Nanobody variants against a putative prophage transcriptional regulator

The starting design is a 123-residue nanobody (VHH) that sits with its CDR1 and CDR3 loops against a putative prophage transcriptional regulator from Pseudomonadota.

Target sequence: MQKSTGMRLKEERERLKLSQEAFGNIGGVKKLAQHKYEKDERAPDSNYLAALSLAGVDILYVLTGRRSPPPGEVFAESEEEKKLLENYRAIDSAARLNIQAVGDAFAKSQSALKVCKKIG

Starting design: QLQLQESGPGLVKPSETLSLTCTVSGGSIRLVGFHWGWIRQPPGKGLEWIGDISYSGRANYNPSLENRVTISVDTSKNQFSLKLSSVTAADTAVYYCARGIVLGSGEREENVRGQGTLVTVSS

Predicted structure:
Amino acid sequence: MQKSTGMRLKEERERLKLSQEAFGNIGGVKKLAQHKYEKDERAPDSNYLAALSLAGVDILYVLTGRRSPPPGEVFAESEEEKKLLENYRAIDSAARLNIQAVGDAFAKSQSALKVCKKIG
Amino acid sequence: QLQLQESGPGLVKPSETLSLTCTVSGGSIRLVGFHWGWIRQPPGKGLEWIGDISYSGRANYNPSLENRVTISVDTSKNQFSLKLSSVTAADTAVYYCARGIVLGSGEREENVRGQGTLVTVSS
């Protein structure tokens, strides 16, 4: 089962290295209310979420489970790239390293060929 | 992830001004709710809070140092800085920059700290 909204909220708090009291303070609530939000015992309002957004909480992730893309990071631009990324994420760390090595090798080979063509 | 890195001269002459910069990466100093601070640890002694500043420029200083300390923020460079004037040997310490939150009670909670940089005050 996918993570709950409260679980993702806790995850974001821990990523920012904040206590429940400090995190709640950003959102304008006390520790007990923050604890209840993380346990899915109470739903936070939009004012709370807006305040957290200004502090760098990924509200899209909290509400939907989908991470906002970081600024300037490389994105998949095509269905082919998306499929490659999905397959990569589905394999273990050893296999990921093999895929990385293969990608590096082909990229270096293609760069060398482009340099040779420009000399002619 | 958010990282804080101190930079500045490791050696400062007595009576001069100690000047350090903290560069923030993996996060924005413009985010609301955080305070950006300096702490130090003299050799063999405990941690001493120097002061902090919000993104808007509101600063709070340790009363024992407030007449010599200035903390400023440069949001365009994602940096904040410390200036400590009229230094003596007593100011020799490892200096850390840090991110924190001022709680509703007025207490400070430090959540991220830099690696630290040794500053020696010597002739």

All structures here are computed, and the effect of each change is judged from the modelled interface rather than measured. Residues are numbered sequentially along each chain, not by an antibody scheme.

In the binder's CDR1, Leu31 rests on target Ala55 and Gly56, Val32 meets target Leu54, and Phe34 lies against target Leu18, Ile26 and Ala55. CDR3 follows the target's helix and loop residues from Leu16 to Ile26. There, binder Arg99, Glu109 and the backbone of Val102 supply hydrogen bonds, while Ile101, Leu103 and Asn111 supply packing. This design is the current lead at the outset.

Mutant 1. Changing glutamate 109 to alanine reduces predicted binding. The glutamate hydrogen-bonds to both the backbone and the side chain of Ser19, in a target loop. Alanine's methyl group can make neither bond, which may be why the mutant has no reliable placement on the target.

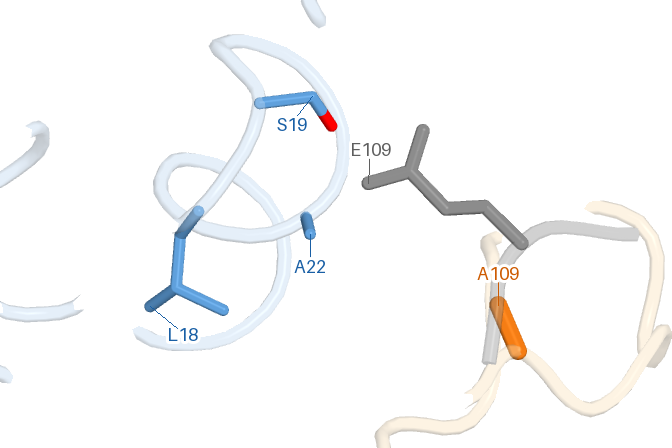
Glutamate 109 to alanine, with the old side chain in gray, the new one in orange, and target Leu18, Ser19 and Ala22 in blue. Here and below, any dashes link polar atoms that lie close in one sampled model; some don't hold up in repeat predictions, and the text doesn't count them.

Mutant 2. With isoleucine 101 changed to tyrosine, predicted binding is reduced. Isoleucine lies against target Ala22 and Ile26, a nonpolar patch spanning one helical turn. The tyrosine mutant cannot be positioned with confidence, and a plausible reading is that its ring and hydroxyl need more room than the patch allows.

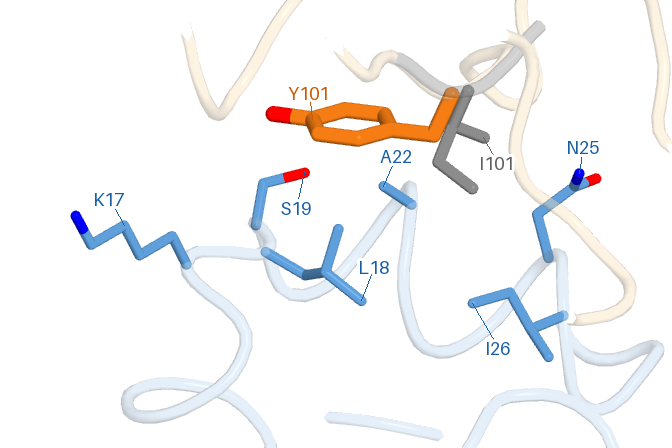
Isoleucine 101 to tyrosine, laid onto the earlier design's pose, near target Leu18, Ala22, Asn25 and Ile26.

Mutant 3. Asparagine 111 to valine reduces predicted binding relative to the current lead. Asparagine touches target Leu18, whereas the arrangement with valine is uncertain. A nonpolar side chain might seem a natural partner for leucine, but valine branches close to the backbone and lacks the amide, and either difference could disturb the fit.

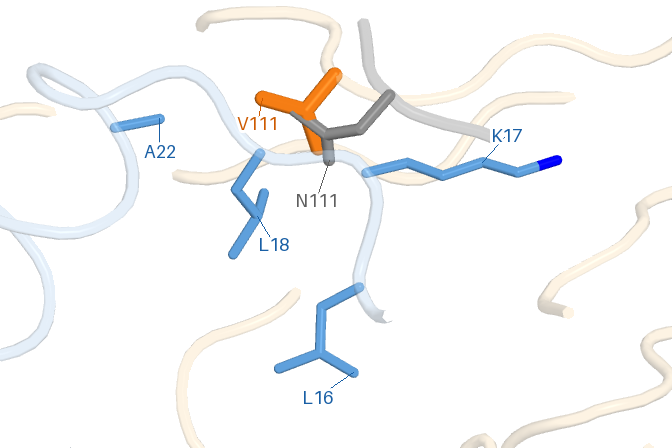
Asparagine 111 to valine, beside target Leu16, Lys17, Leu18 and Ala22.

Mutant 4. Isoleucine 101 goes to phenylalanine, and predicted binding is reduced. No dependable interface replaces the one in which isoleucine meets target Ala22 and Ile26. Phenylalanine lacks tyrosine's hydroxyl yet also loses ground, which points to the size or shape of the ring as the likely difficulty.

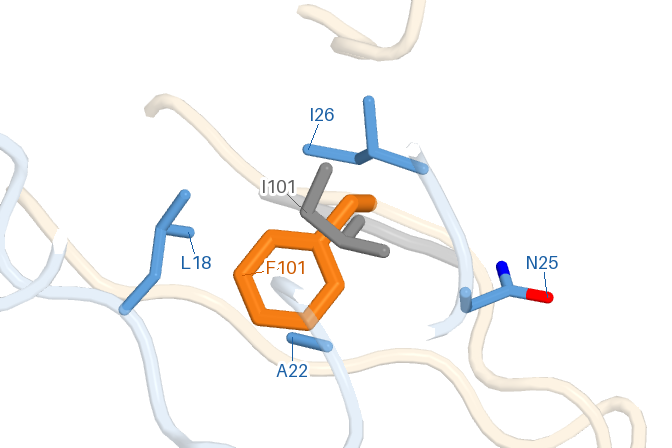
Isoleucine 101 to phenylalanine, with target Leu18, Ala22, Asn25 and Ile26.

Mutant 5. For arginine 99 to isoleucine, predicted binding is reduced. The long arginine side chain reaches the backbone of target Leu16 and hydrogen-bonds to it. Isoleucine has neither the reach nor a side-chain donor, and losing that link probably contributes to the poorly defined complex that results.

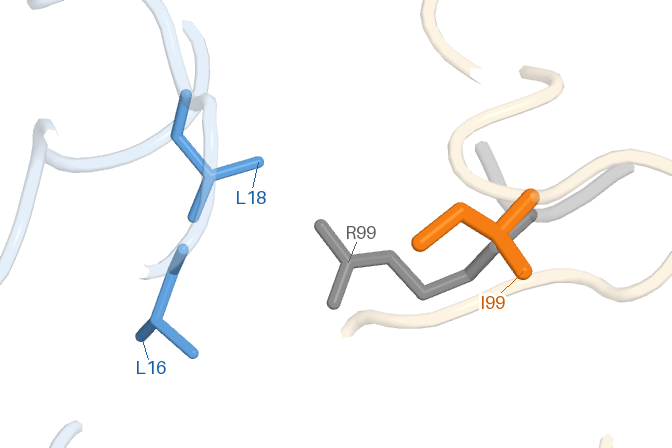
Arginine 99 to isoleucine, superimposed on the earlier design's pose, with target Leu16 and Leu18.

Mutant 6. Changing phenylalanine 34 to leucine leaves predicted binding reduced. The ring contacts target Leu18, Ile26 and Ala55, joining parts of the site that lie far apart in sequence. With leucine, the binder finds no convincing position. Hydrophobicity alone appears insufficient, perhaps because the smaller side chain cannot cover the same surface.

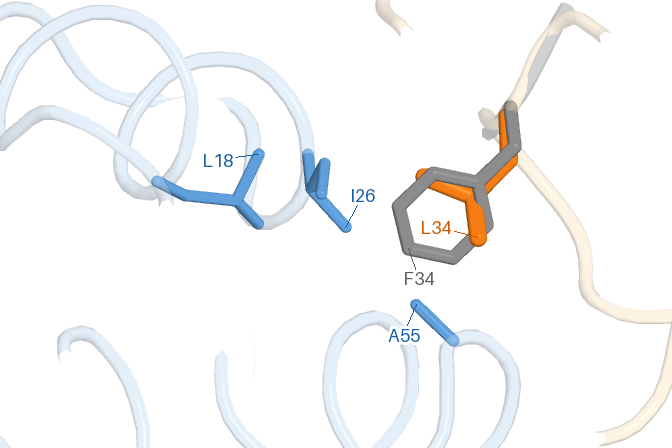
Phenylalanine 34 to leucine, among target Leu18, Ile26 and Ala55.

Mutant 7. Asparagine 111 to threonine gives reduced predicted binding. The model becomes too uncertain to show whether the contact with target Leu18 survives. Threonine is polar but branched like valine, so the two results suggest that asparagine's shape or its particular amide matters more than polarity in general.

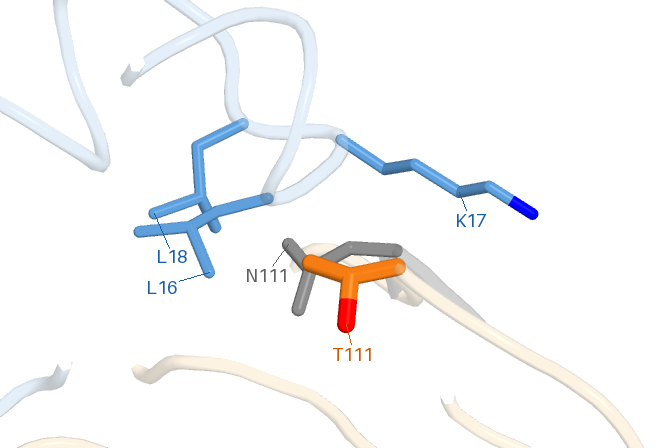
Asparagine 111 to threonine, next to target Leu16, Lys17 and Leu18.

Mutant 8. When glutamate 109 is changed to valine, predicted binding is reduced. Valine is bulkier than alanine but equally unable to replace the hydrogen bonds to target Ser19, and the docking is again unsettled. Both results are consistent with a need for a side chain that can reach the serine and accept those bonds.

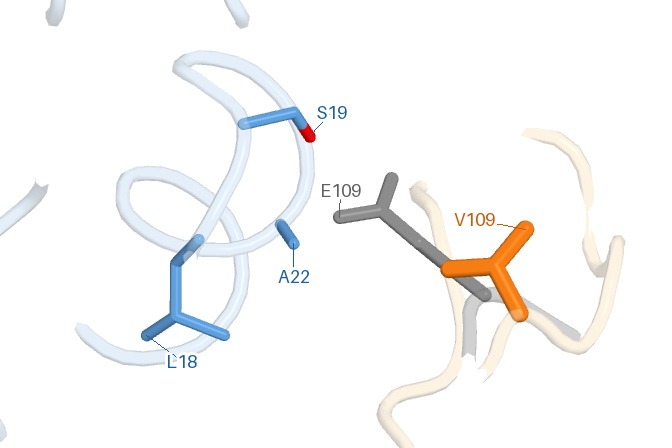
Glutamate 109 to valine, overlaid on the earlier design's pose, with target Leu18, Ser19 and Ala22.

Mutant 9. Leucine 103 to valine reduces predicted binding. Leucine lies across Glu21 and Ala22 on the target helix, while the valine mutant yields no trustworthy contacts. Valine remains nonpolar but is shorter and branches earlier, so it may not reach this surface. The starting design is still the current lead.

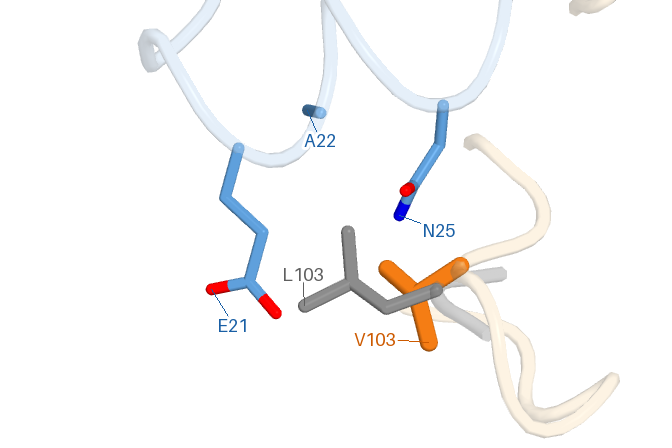
Leucine 103 to valine, facing target Glu21, Ala22 and Asn25.

Mutant 10. With isoleucine 101 changed to valine, predicted binding is improved. Valine meets the same target residues, Ala22 and Ile26, so the contacts alone do not explain the gain. Taken with the aromatic mutants, the result suggests a tight space in which one carbon fewer lets CDR3 sit more comfortably. This mutant becomes the current lead, and Val101 is carried forward.

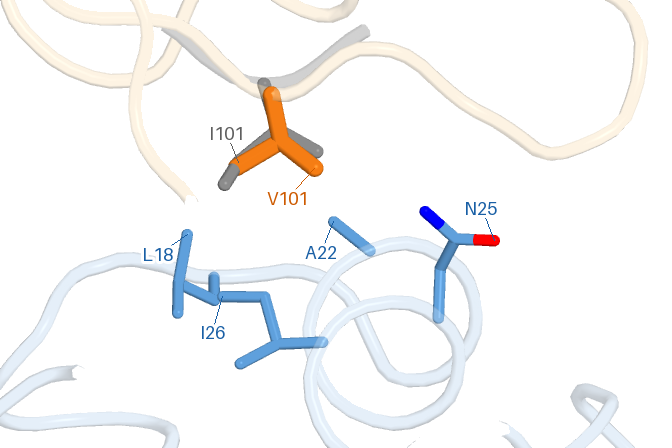
Isoleucine 101 to valine, beside target Leu18, Ala22, Asn25 and Ile26.

Mutant 11. Valine 112 to tyrosine leaves predicted binding essentially unchanged. This CDR3 valine only grazes Lys17 in the target loop, and tyrosine makes fuller contact with it. An aromatic ring can lie along the carbon chain of a lysine, but the added contact brings no evident benefit here. The current lead keeps Val112.

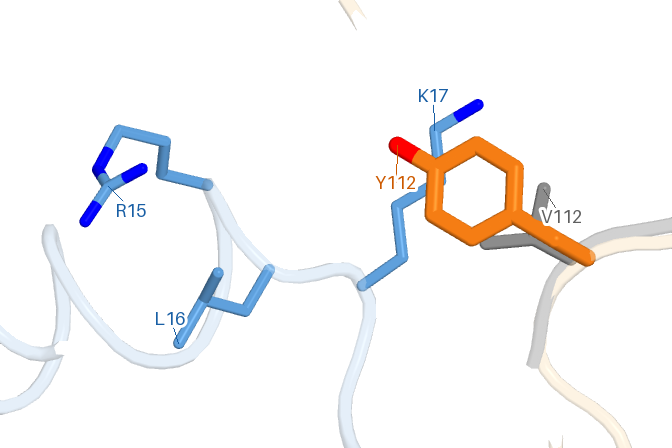
Valine 112 to tyrosine, near target Arg15, Leu16 and Lys17.

Mutant 12. Changing valine 32 to arginine improves predicted binding. Both residues make a backbone-to-backbone hydrogen bond with target Leu54 and rest against it. That bond needs no particular side chain, and arginine's carbon stem can plausibly stand in for valine, but the contacts leave the improvement unexplained. Arg32 joins Val101 in the current lead.

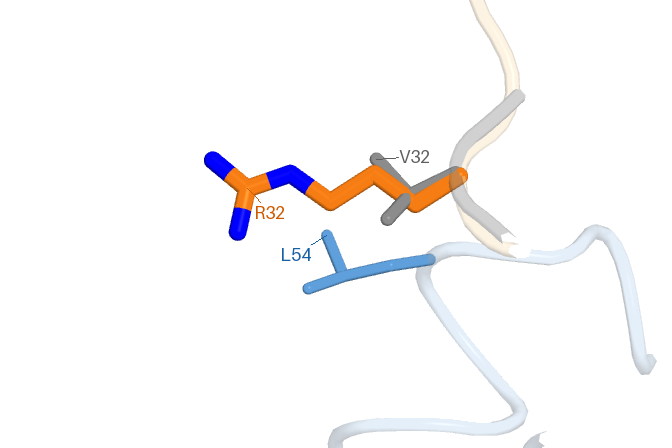
Valine 32 to arginine at target Leu54, with the old binder laid onto the new pose.

Mutant 13. Leucine 103 goes to threonine, and predicted binding is sharply reduced. Leucine's packing against target Glu21 and Ala22 gives way to a complex with no clear geometry. Threonine is short and branched like the valine tried earlier, and it probably offers too little nonpolar surface far enough from the backbone.

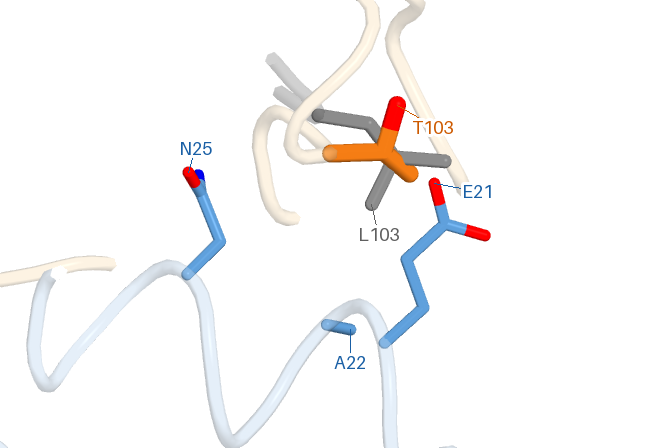
Leucine 103 to threonine, with target Glu21, Ala22 and Asn25.

Mutant 14. Leucine 103 to glycine greatly reduces predicted binding. The side chain that covers target Glu21 and Ala22 is gone, and the binder's placement is doubtful. Glycine may also loosen the loop, although lost reach is the explanation common to valine, threonine and glycine. Leu103 stays.

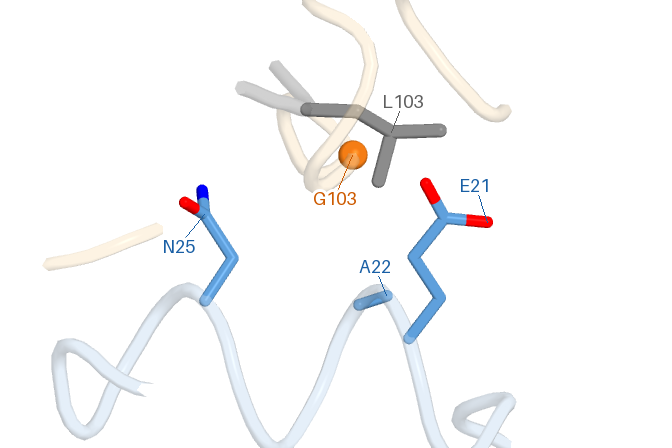
Leucine 103 to glycine, opposite target Glu21, Ala22 and Asn25.

Mutant 15. After the change of leucine 31 to phenylalanine, predicted binding is about the same. Either side chain sits against target Ala55 and Gly56, where a helix gives way to a loop. These small residues seem to accept both hydrophobic shapes without rewarding the larger one. The current lead retains Leu31.

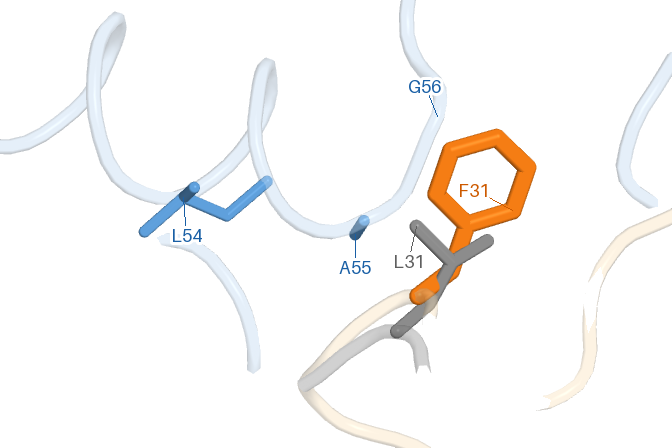
Leucine 31 to phenylalanine, alongside target Leu54, Ala55 and Gly56.

Mutant 16. For valine 101 to methionine, predicted binding is strongly reduced. Valine fits against target Ala22 and Ile26, whereas the methionine mutant has no well-supported orientation. Methionine is nonpolar and flexible, but long, so this outcome supports the idea that space at this position is limited. Val101 remains.

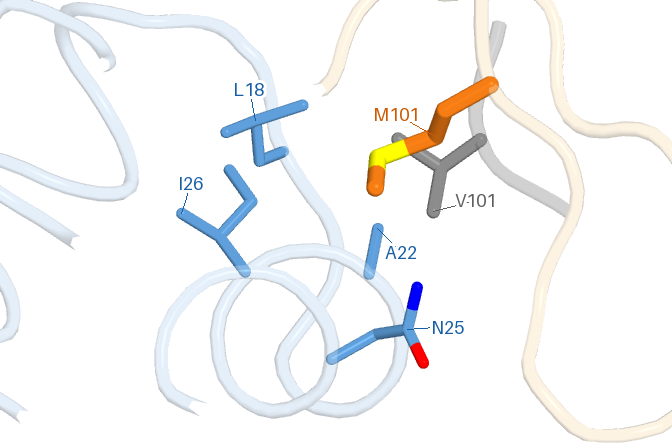
Valine 101 to methionine, near target Leu18, Ala22, Asn25 and Ile26.

Mutant 17. Changing glycine 104 to threonine improves predicted binding. In the current lead, this CDR3 glycine hydrogen-bonds through its backbone to Asn25 on the target helix. Threonine keeps the bond and also packs against the asparagine. That added contact, from a small polar side chain suited to a polar neighbour, is a likely source of the gain, and Thr104 is kept.

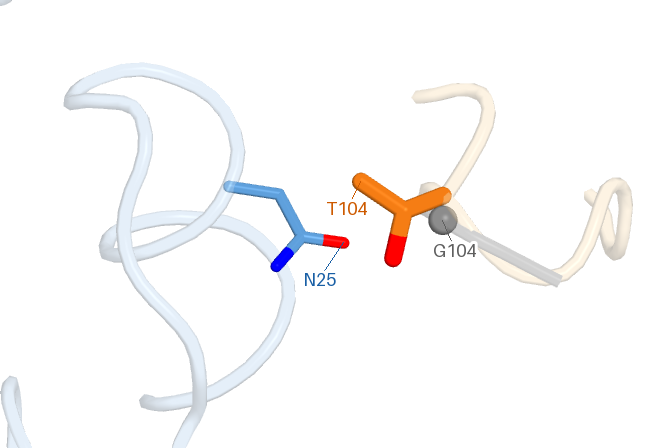
Glycine 104 to threonine, beside target Asn25.

Mutant 17 is the best design overall, combining isoleucine 101 to valine, valine 32 to arginine and glycine 104 to threonine. Its predicted binding is greatly improved over the start, although confidence in its modelled interface is only moderate.

Final design: QLQLQESGPGLVKPSETLSLTCTVSGGSIRLRGFHWGWIRQPPGKGLEWIGDISYSGRANYNPSLENRVTISVDTSKNQFSLKLSSVTAADTAVYYCARGVVLTSGEREENVRGQGTLVTVSS

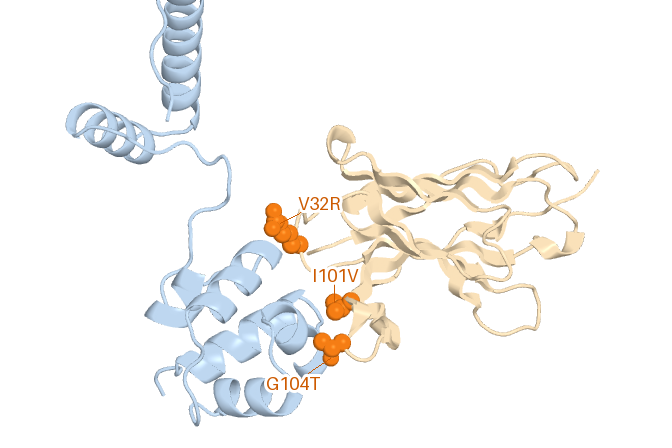
The whole final complex, with the target in pale blue, the binder in pale orange and the changed side chains Arg32, Val101 and Thr104 as orange spheres.

Against this target, the predictions favor a CDR3 closely fitted to the helix that carries Glu21, Ala22, Asn25 and Ile26. Among the residues tried, that means a compact valine at binder position 101, the longer nonpolar reach of leucine at 103, and a threonine at 104 that adds packing to a backbone hydrogen bond. Along the neighbouring stretch they favor polar binder residues: Arg99 bonding to the backbone of target Leu16, Glu109 bonding to target Ser19, and Asn111 resting on target Leu18.

In CDR1, the predictions favor the broad ring of Phe34 across target Leu18, Ile26 and Ala55, and arginine over valine at 32, for reasons the contacts do not reveal. Aromatic replacements at binder positions 31 and 112 are tolerated without a clear gain. The changes to avoid, as modelled, are rings or long side chains at 101, shorter ones at 103, leucine at 34, valine or threonine at 111, and nonpolar replacements for the hydrogen-bonding residues at 99 and 109.